Side-chain edits in a minibinder against ribosomal RNA large subunit methyltransferase H

The target, methyltransferase H from an Acidobacteriota bacterium: MKLHLVWIGKTKERNCAALIADYQQRLARFTTIETSELKEPSPVRDEKRLVEREGERILAAVERDDFIVLLDERGRHFSSPALAEWIGARQQASVKRLAFIIGGFAGVSEAVKERAQLTWSLSQLTLPHELARVILAEQLYRAYTLLAGLPYHKS

The starting binder, 67 residues long: MEKMTIEELKKNPDFRSTYELLHRYKEEYGKSEETLRKAIEALANLYNEAYELMRRGLIKGGPIRFY

Co-folded model of the target and the binder:
């Protein structure tokens, strides 16, 4: 099973970029992982139109057979063991690719929401967009260490 | 324009809640001091950048729009 992380815009904050790269490199020891930092749409003033254009870019970056996880504050919460168990169940179900989507600052289009097969909340908190990318990568790494029985999660 | 200190940024309840969450992650999951330092520095930099853009009128709404 492969992982695909998808979000709008480059990671510009240097510590976020370094942490994402570190966790992505660690994840690559367990599975194939891709990260797509999609180009921001042409400037538009209307927030609704921006969200629709972002949605078009997101849907073009995923494949028809991808299992789509949308990151959204209103989504399901997971403990680290529960997330690991859920990921393990996707592997047992022969899922080819998990795609994790973080929308833009204004959220995601209805088309992206309709395509999503799971909506996941990283936390109850209002997170900075680039920090949410770091937390996603770290939580996925933590889940893979739990599946492998490695000591990263045990504290 | 001077960057806000962490103590000044903690007056924002969203900043404070995230700051506390990062410390809980370290305590609960045994994260390194360096990882926590990088995450806190990132948080402060992102908030300071958003505040600067808002003061200059380059973004609308509140100082931070996040996921």
């Amino acid at each position: 099973m492969k992982l695909h992380l998808v979000w709008i815009g480059k990671t510009k904050e240097r510590n976020c970029a370094a942490l994402i790269a570190d966790y992505q490199q660690r994840l690559a020891r367990f599975t194939t992982i891709e990260t797509s930092e999609l180009k921001e749409p042409s400037p538009v003033r209307d927030e609704k139109r921006l969200v629709e254009r972002e949605g078009e870019r997101i849907l073009a970056a995923v494949e028809r057979d991808d299992f789509i996880v949308l990151l959204d504050e209103r989504g399901r919460h997971f403990s680290s063991p529960a997330l690991a168990e859920w990921i393990g169940a996707r592997q047992q179900a022969s899922v080819k690719r998990l795609a994790f989507i973080i929308g833009g600052f204004a959220g995601v289009s209805e088309a992206v929401k309709e395509r999503a097969q799971l909506t996941w909340s990283l936390s109850q908190l209002t997170l900075p967009h680039e920090l949410a990318r770091v937390i996603l990568a770290e939580q996925l790494y933590r889940a893979y260490t739990l599946l492998a029985g490695l000591p990263y999660h045990k504290s | 324009m001077e960057k806000m200190t962490i103590e000044e940024l903690k007056k924002n309840p969203d900043f404070r809640s995230t700051y506390e969450l990062l410390h809980r992650y370290k305590e609960e999951y045994g994260k390194s001091e360096e990882t926590l330092r990088k995450a806190i520095e990132a948080l402060a930099n992102l908030y300071n950048e958003a505040y600067e853009l808002m003061r200059r009128g380059l973004i609308k709404g509140g100082p931070i729009r996040f996921y």

The target site included a loop carrying Leu125, Thr126 and Pro128, the following helix through Glu138 and Arg142, and a patch around Glu13, Asn15 and Leu19. The binder met these with its second and third helices, while its tail reached target Leu71 and Phe105. All structures and binding outcomes here were computed predictions, not measurements. Each variant was made from the best design so far, called the parent sequence.

Changing binder tyrosine 29 to methionine left the predicted association with the target about the same. In the second helix, the tyrosine had rested against target Arg142 and His153, whereas methionine only grazed the surface. Binder Tyr67 gained a contact with target His129, possibly offsetting the loss. The edit was not kept.

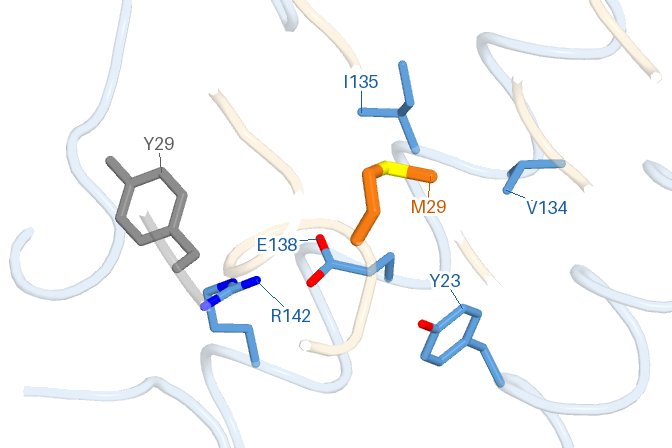
Binder tyrosine 29 (old side chain, gray) to methionine (new, orange), overlaid in the new pose near target Tyr23, Glu138 and Arg142 (blue). Dashes in these pictures mark polar contacts in a single prediction; the description keeps to bonds found in a majority of the models.

With binder lysine 31 changed to leucine, predicted binding rose. This loop lysine had formed a salt bridge with target Glu138 but also sat near the positive Arg142. Leucine packed against target Tyr152, and binder Ser32 and Thr35 gained hydrogen bonds to target Ser155, though some contacts elsewhere were lost. Less repulsion and new nonpolar contact may have outweighed the salt bridge. This became the parent sequence.

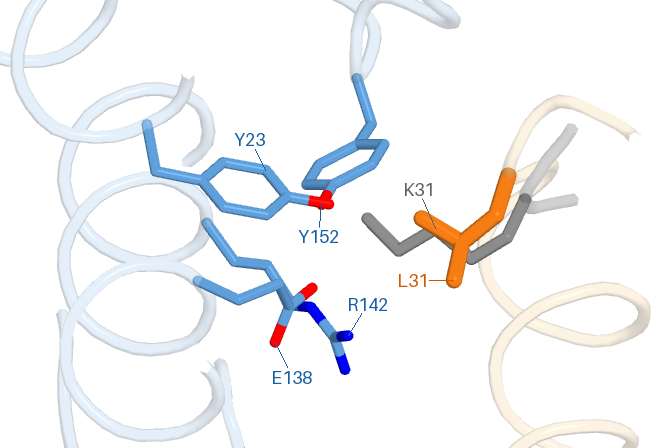
Binder lysine 31 to leucine, with target Glu138, Arg142 and Tyr152.

The variant changing binder lysine 38 to leucine was predicted to underperform the parent sequence by a wide margin. From the third helix, lysine had lain along target Asn15 and Leu19. Leucine reached only Asn15, and the hydrogen bonds to target Ser155 disappeared, suggesting that lysine's reach or charge mattered.

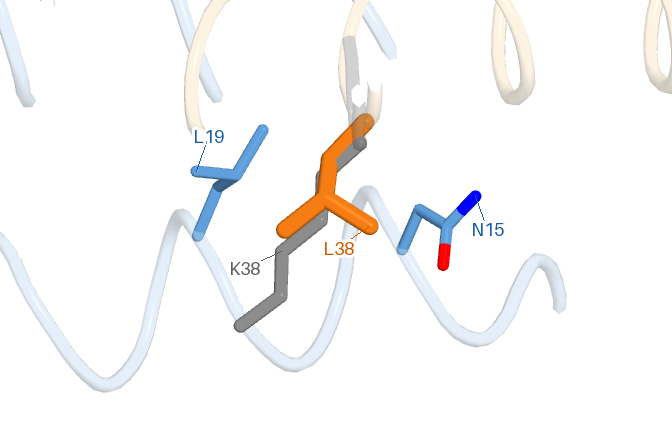
Binder lysine 38 to leucine, with target Asn15 and Leu19.

Binder alanine 42 to methionine was computed to be strongly affinity-reducing. Alanine, also in the third helix, had sat against target Glu13, and the variant could not be placed reliably on the target. There may have been room for little more than a methyl group.

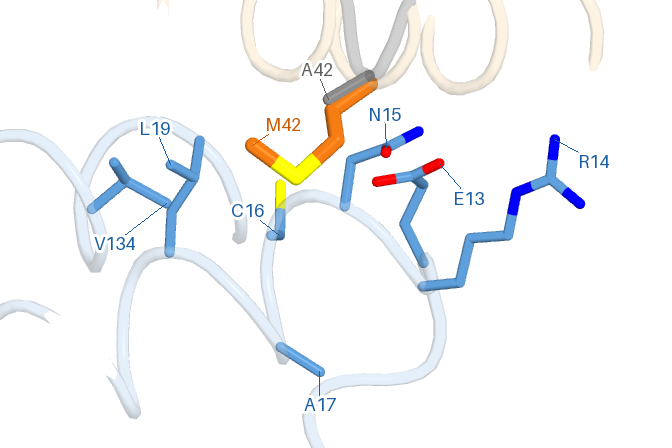
Binder alanine 42 to methionine, laid onto the parent's pose near target Glu13, Asn15 and Cys16.

With binder leucine 46 changed to alanine, the design was expected to bind far worse. This third-helix leucine had spanned target Glu13, Pro128 and Glu130, and no dependable bound arrangement emerged without it. Shortening it probably removed packing that joined two parts of the site.

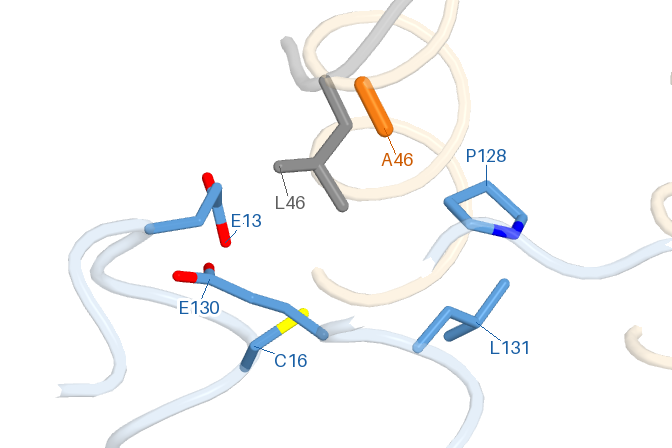
Binder leucine 46 to alanine, with target Glu13, Pro128 and Glu130.

Changing binder leucine 46 to tyrosine greatly weakened the modelled association, again leaving the binding geometry uncertain. With both a smaller and a larger residue disfavored, the space beside target Pro128 seemed to suit leucine's size and shape.

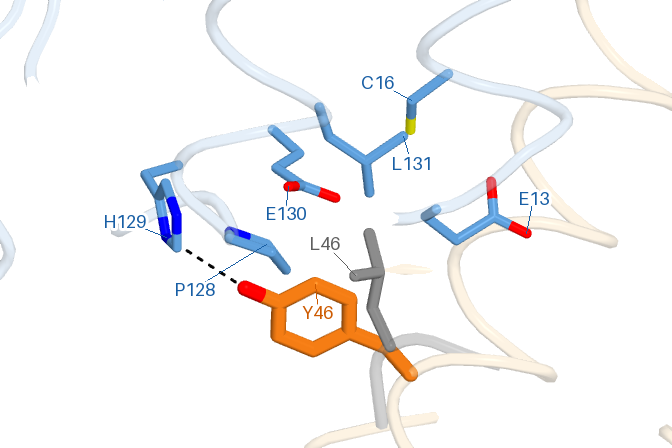
Binder leucine 46 to tyrosine, with target Glu13, Pro128 and Glu130.

When binder lysine 38 became glutamate, predicted binding dropped sharply. No convincing complex remained in which to examine the contacts with target Asn15 and Leu19. Like leucine, glutamate is shorter than lysine and lacks its positive charge, so either property could have been responsible.

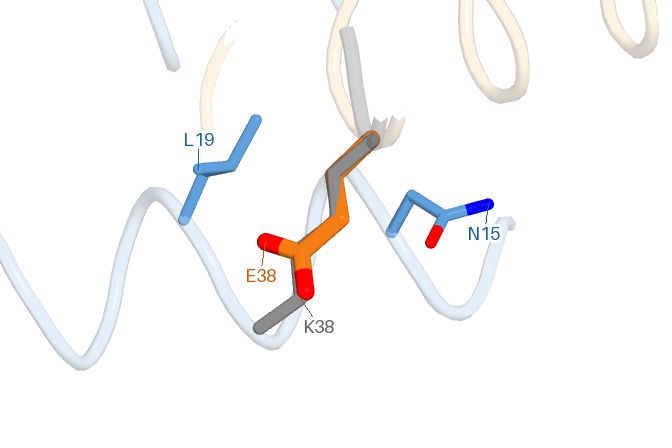
Binder lysine 38 to glutamate, laid onto the parent's pose near target Asn15 and Leu19.

The variant combining binder serine 17 to phenylalanine with phenylalanine 66 to valine fell far below the parent sequence in predicted binding. Position 17, in the second helix, still touched target Leu125. In the tail, position 66 exchanged a backbone hydrogen bond with target Leu127 for packing on Glu73 and Gln124 through Thr126. Its neighbors gained backbone hydrogen bonds, while the bonds to target Ser155 were lost. Neither edit could be blamed alone.

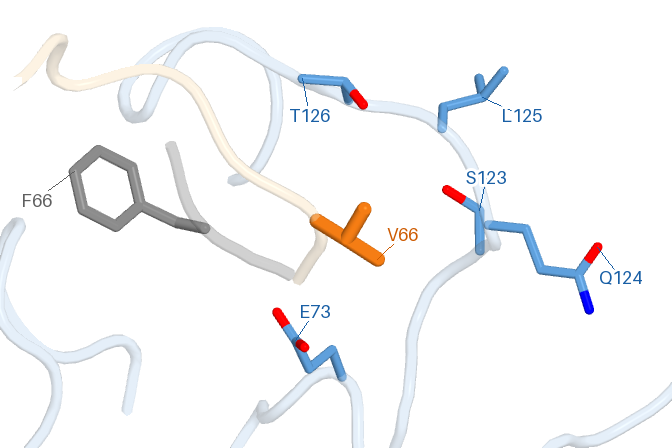
Binder phenylalanine 66 to valine, overlaid in the new pose with target Glu73, Gln124, Leu125 and Thr126.

Binder phenylalanine 66 to lysine was predicted to enhance affinity. In place of the backbone bond to target Leu127, lysine packed on Thr126 and formed a salt bridge with Glu73. Binder Tyr67 gained contacts with target Leu71 and Asp72, although the bonds to target Ser155 were lost. Pairing with the acidic residue plausibly helped, and the edit was carried forward.

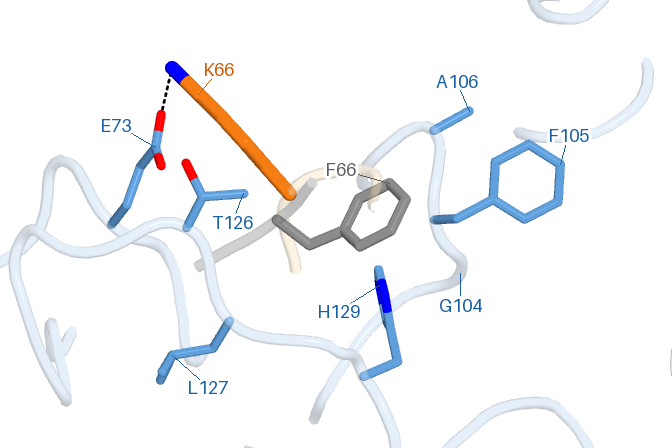
Binder phenylalanine 66 to lysine, with target Glu73, Thr126 and Leu127.

With binder glutamate 41 changed to aspartate, the design was expected to bind about as well as the parent sequence. This third-helix glutamate had made a salt bridge with target Arg14 and a hydrogen bond to Asn15, while the shorter aspartate merely brushed Asn15. Those polar contacts apparently added little, perhaps because water competed for them. Glutamate was retained.

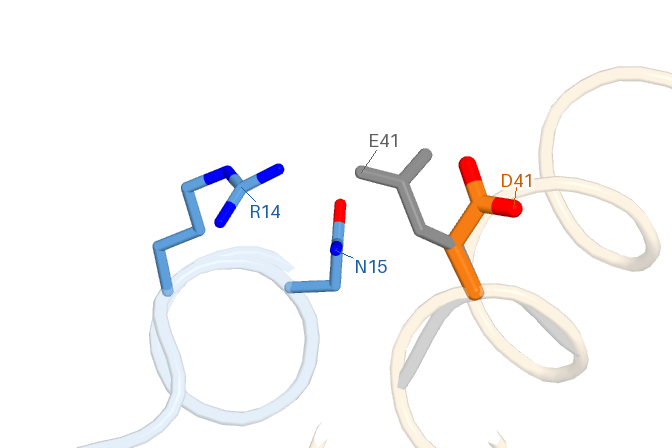
Binder glutamate 41 to aspartate, with target Arg14 and Asn15.

Changing binder serine 17 to valine greatly weakened the predicted association. Both residues touched target Leu125. At target Thr126, binder Thr18 gained a hydrogen bond and binder Ile64 lost its packing, which hardly explained so large a drop. Both variants enlarging position 17 had fared badly, hinting at limited room.

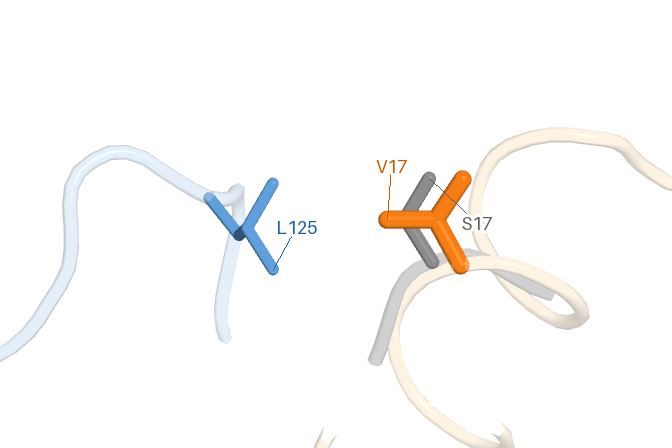
Binder serine 17 to valine, with target Leu125.

On changing binder alanine 42 to lysine, modelled binding fell steeply, and the binder found no reliable placement. Although lysine might have paired with target Glu13, it fared like methionine, supporting the inference that this position needed to stay small.

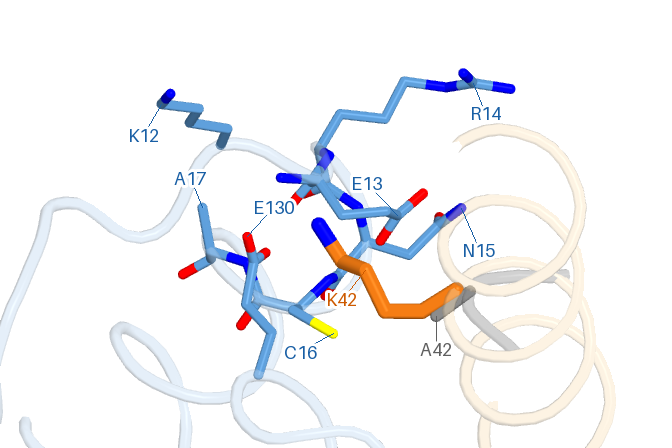
Binder alanine 42 to lysine, laid onto the parent's pose near target Glu13, Arg14 and Glu130.

The variant changing binder threonine 35 to tryptophan outperformed the parent sequence in predicted binding. Early in the third helix, threonine had scarcely reached target Leu19 and Tyr23. Tryptophan hydrogen-bonded to target Tyr23 and packed on Ile135, and binder Tyr25 gained a hydrogen bond to target Glu138. Some packing on target Leu125 and Thr126 was lost, but the large ring probably filled unused space. This became the parent sequence.

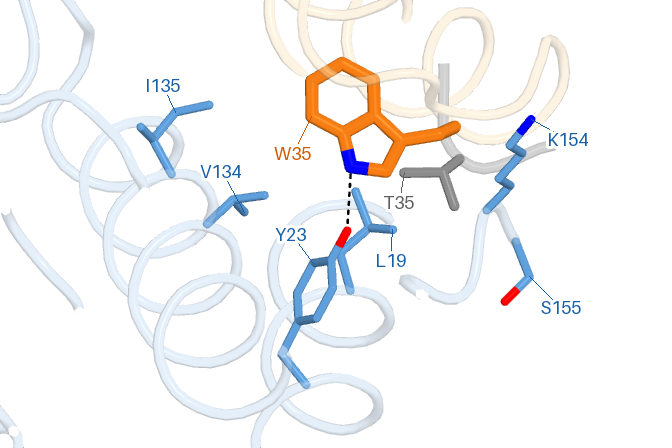
Binder threonine 35 to tryptophan, with target Leu19, Tyr23 and Ile135.

Together, binder tyrosine 29 to methionine and glycine 62 to arginine were computed to be affinity-enhancing. Position 29 kept its packing and backbone hydrogen bond with target Arg142, and loop position 62 had no lasting target contact before or after. Binder Asp14, Ser17 and Ile64 regained packing on the target's Leu125 and Thr126 stretch, suggesting an indirect effect. Methionine had been neutral in an earlier parent sequence, but neither edit was isolated in this one. Both were kept.

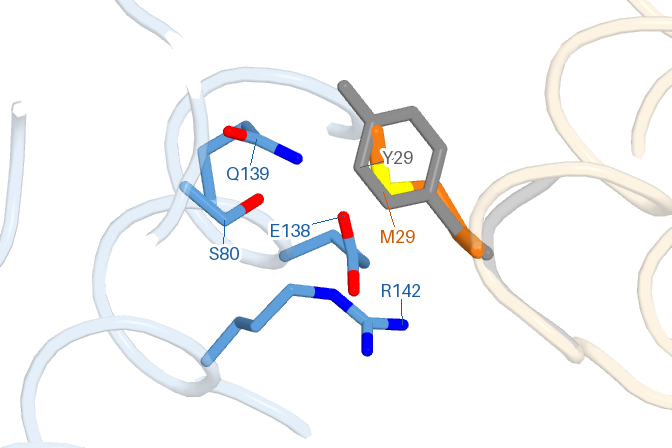
Binder tyrosine 29 to methionine, with target Glu138, Gln139 and Arg142.

With binder tyrosine 67 changed to tryptophan, expected binding was about the same. Both terminal rings lay against target Leu71, His129 and Ala132, while hydrogen bonds to the target backbone shifted from Leu122 and Ser123 to Glu73 and Leu127. The pocket seemed to accept either aromatic residue, and tyrosine stayed.

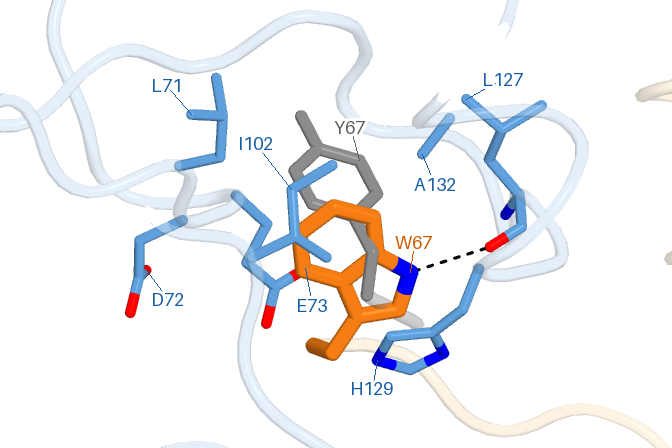
Binder tyrosine 67 to tryptophan, with target Leu71, Ile102, His129 and Ala132.

Changing binder aspartate 14 to arginine and leucine 43 to isoleucine weakened the predicted association. In the second helix, arginine lost aspartate's contact with target Thr126. In the third, isoleucine only skimmed target Pro128 and Leu131, where leucine had packed. Either loss could have outweighed the packing gained elsewhere, and the pair was set aside.

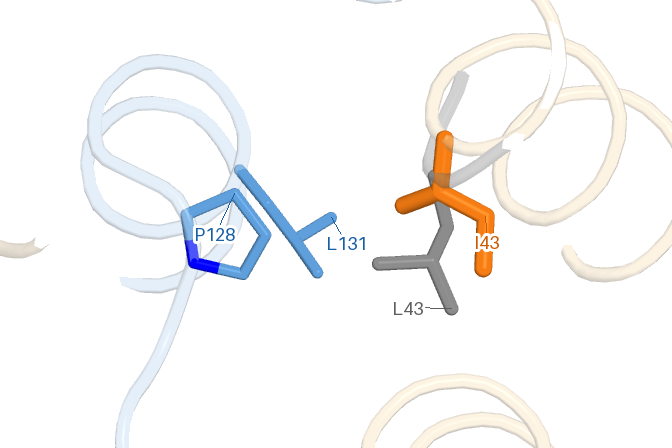
Binder leucine 43 to isoleucine, with target Pro128 and Leu131.

The best design of the series carried Met29, Leu31, Trp35, Arg62 and Lys66. It had a confidently modelled interface and was predicted to bind far better than the start.

Its sequence: MEKMTIEELKKNPDFRSTYELLHRYKEEMGLSEEWLRKAIEALANLYNEAYELMRRGLIKGRPIRKY

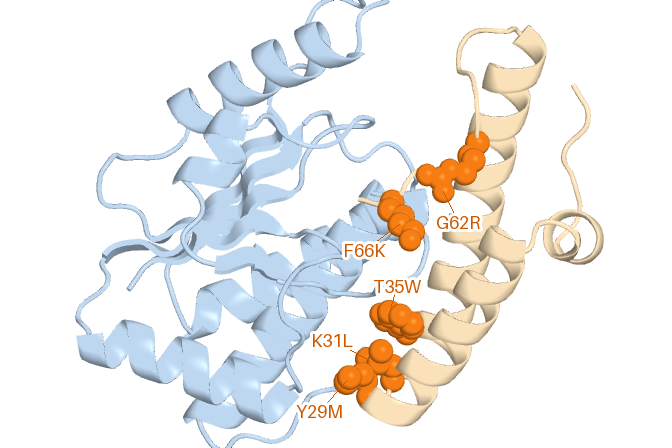
The final complex, with the target pale blue, the binder pale orange and side chains differing from the start as orange spheres.

For this target, the predictions favored leucines at binder positions 43 and 46 against target Pro128 and Leu131, with firmer evidence for 46. They also favored a nonpolar residue at binder 31 beside target Tyr152, a large ring able to hydrogen-bond at binder 35 near target Tyr23 and Ile135, and lysine at binder 38 along target Asn15 and Leu19. In the binder's tail, they favored a positive residue at 66 facing target Glu73 and accepted tyrosine or tryptophan at 67. Binder positions 29 and 41 tolerated the edits tried. The changes to avoid were enlarging binder Ser17 or Ala42, resizing Leu46, and replacing Lys38 with a shorter neutral or acidic side chain.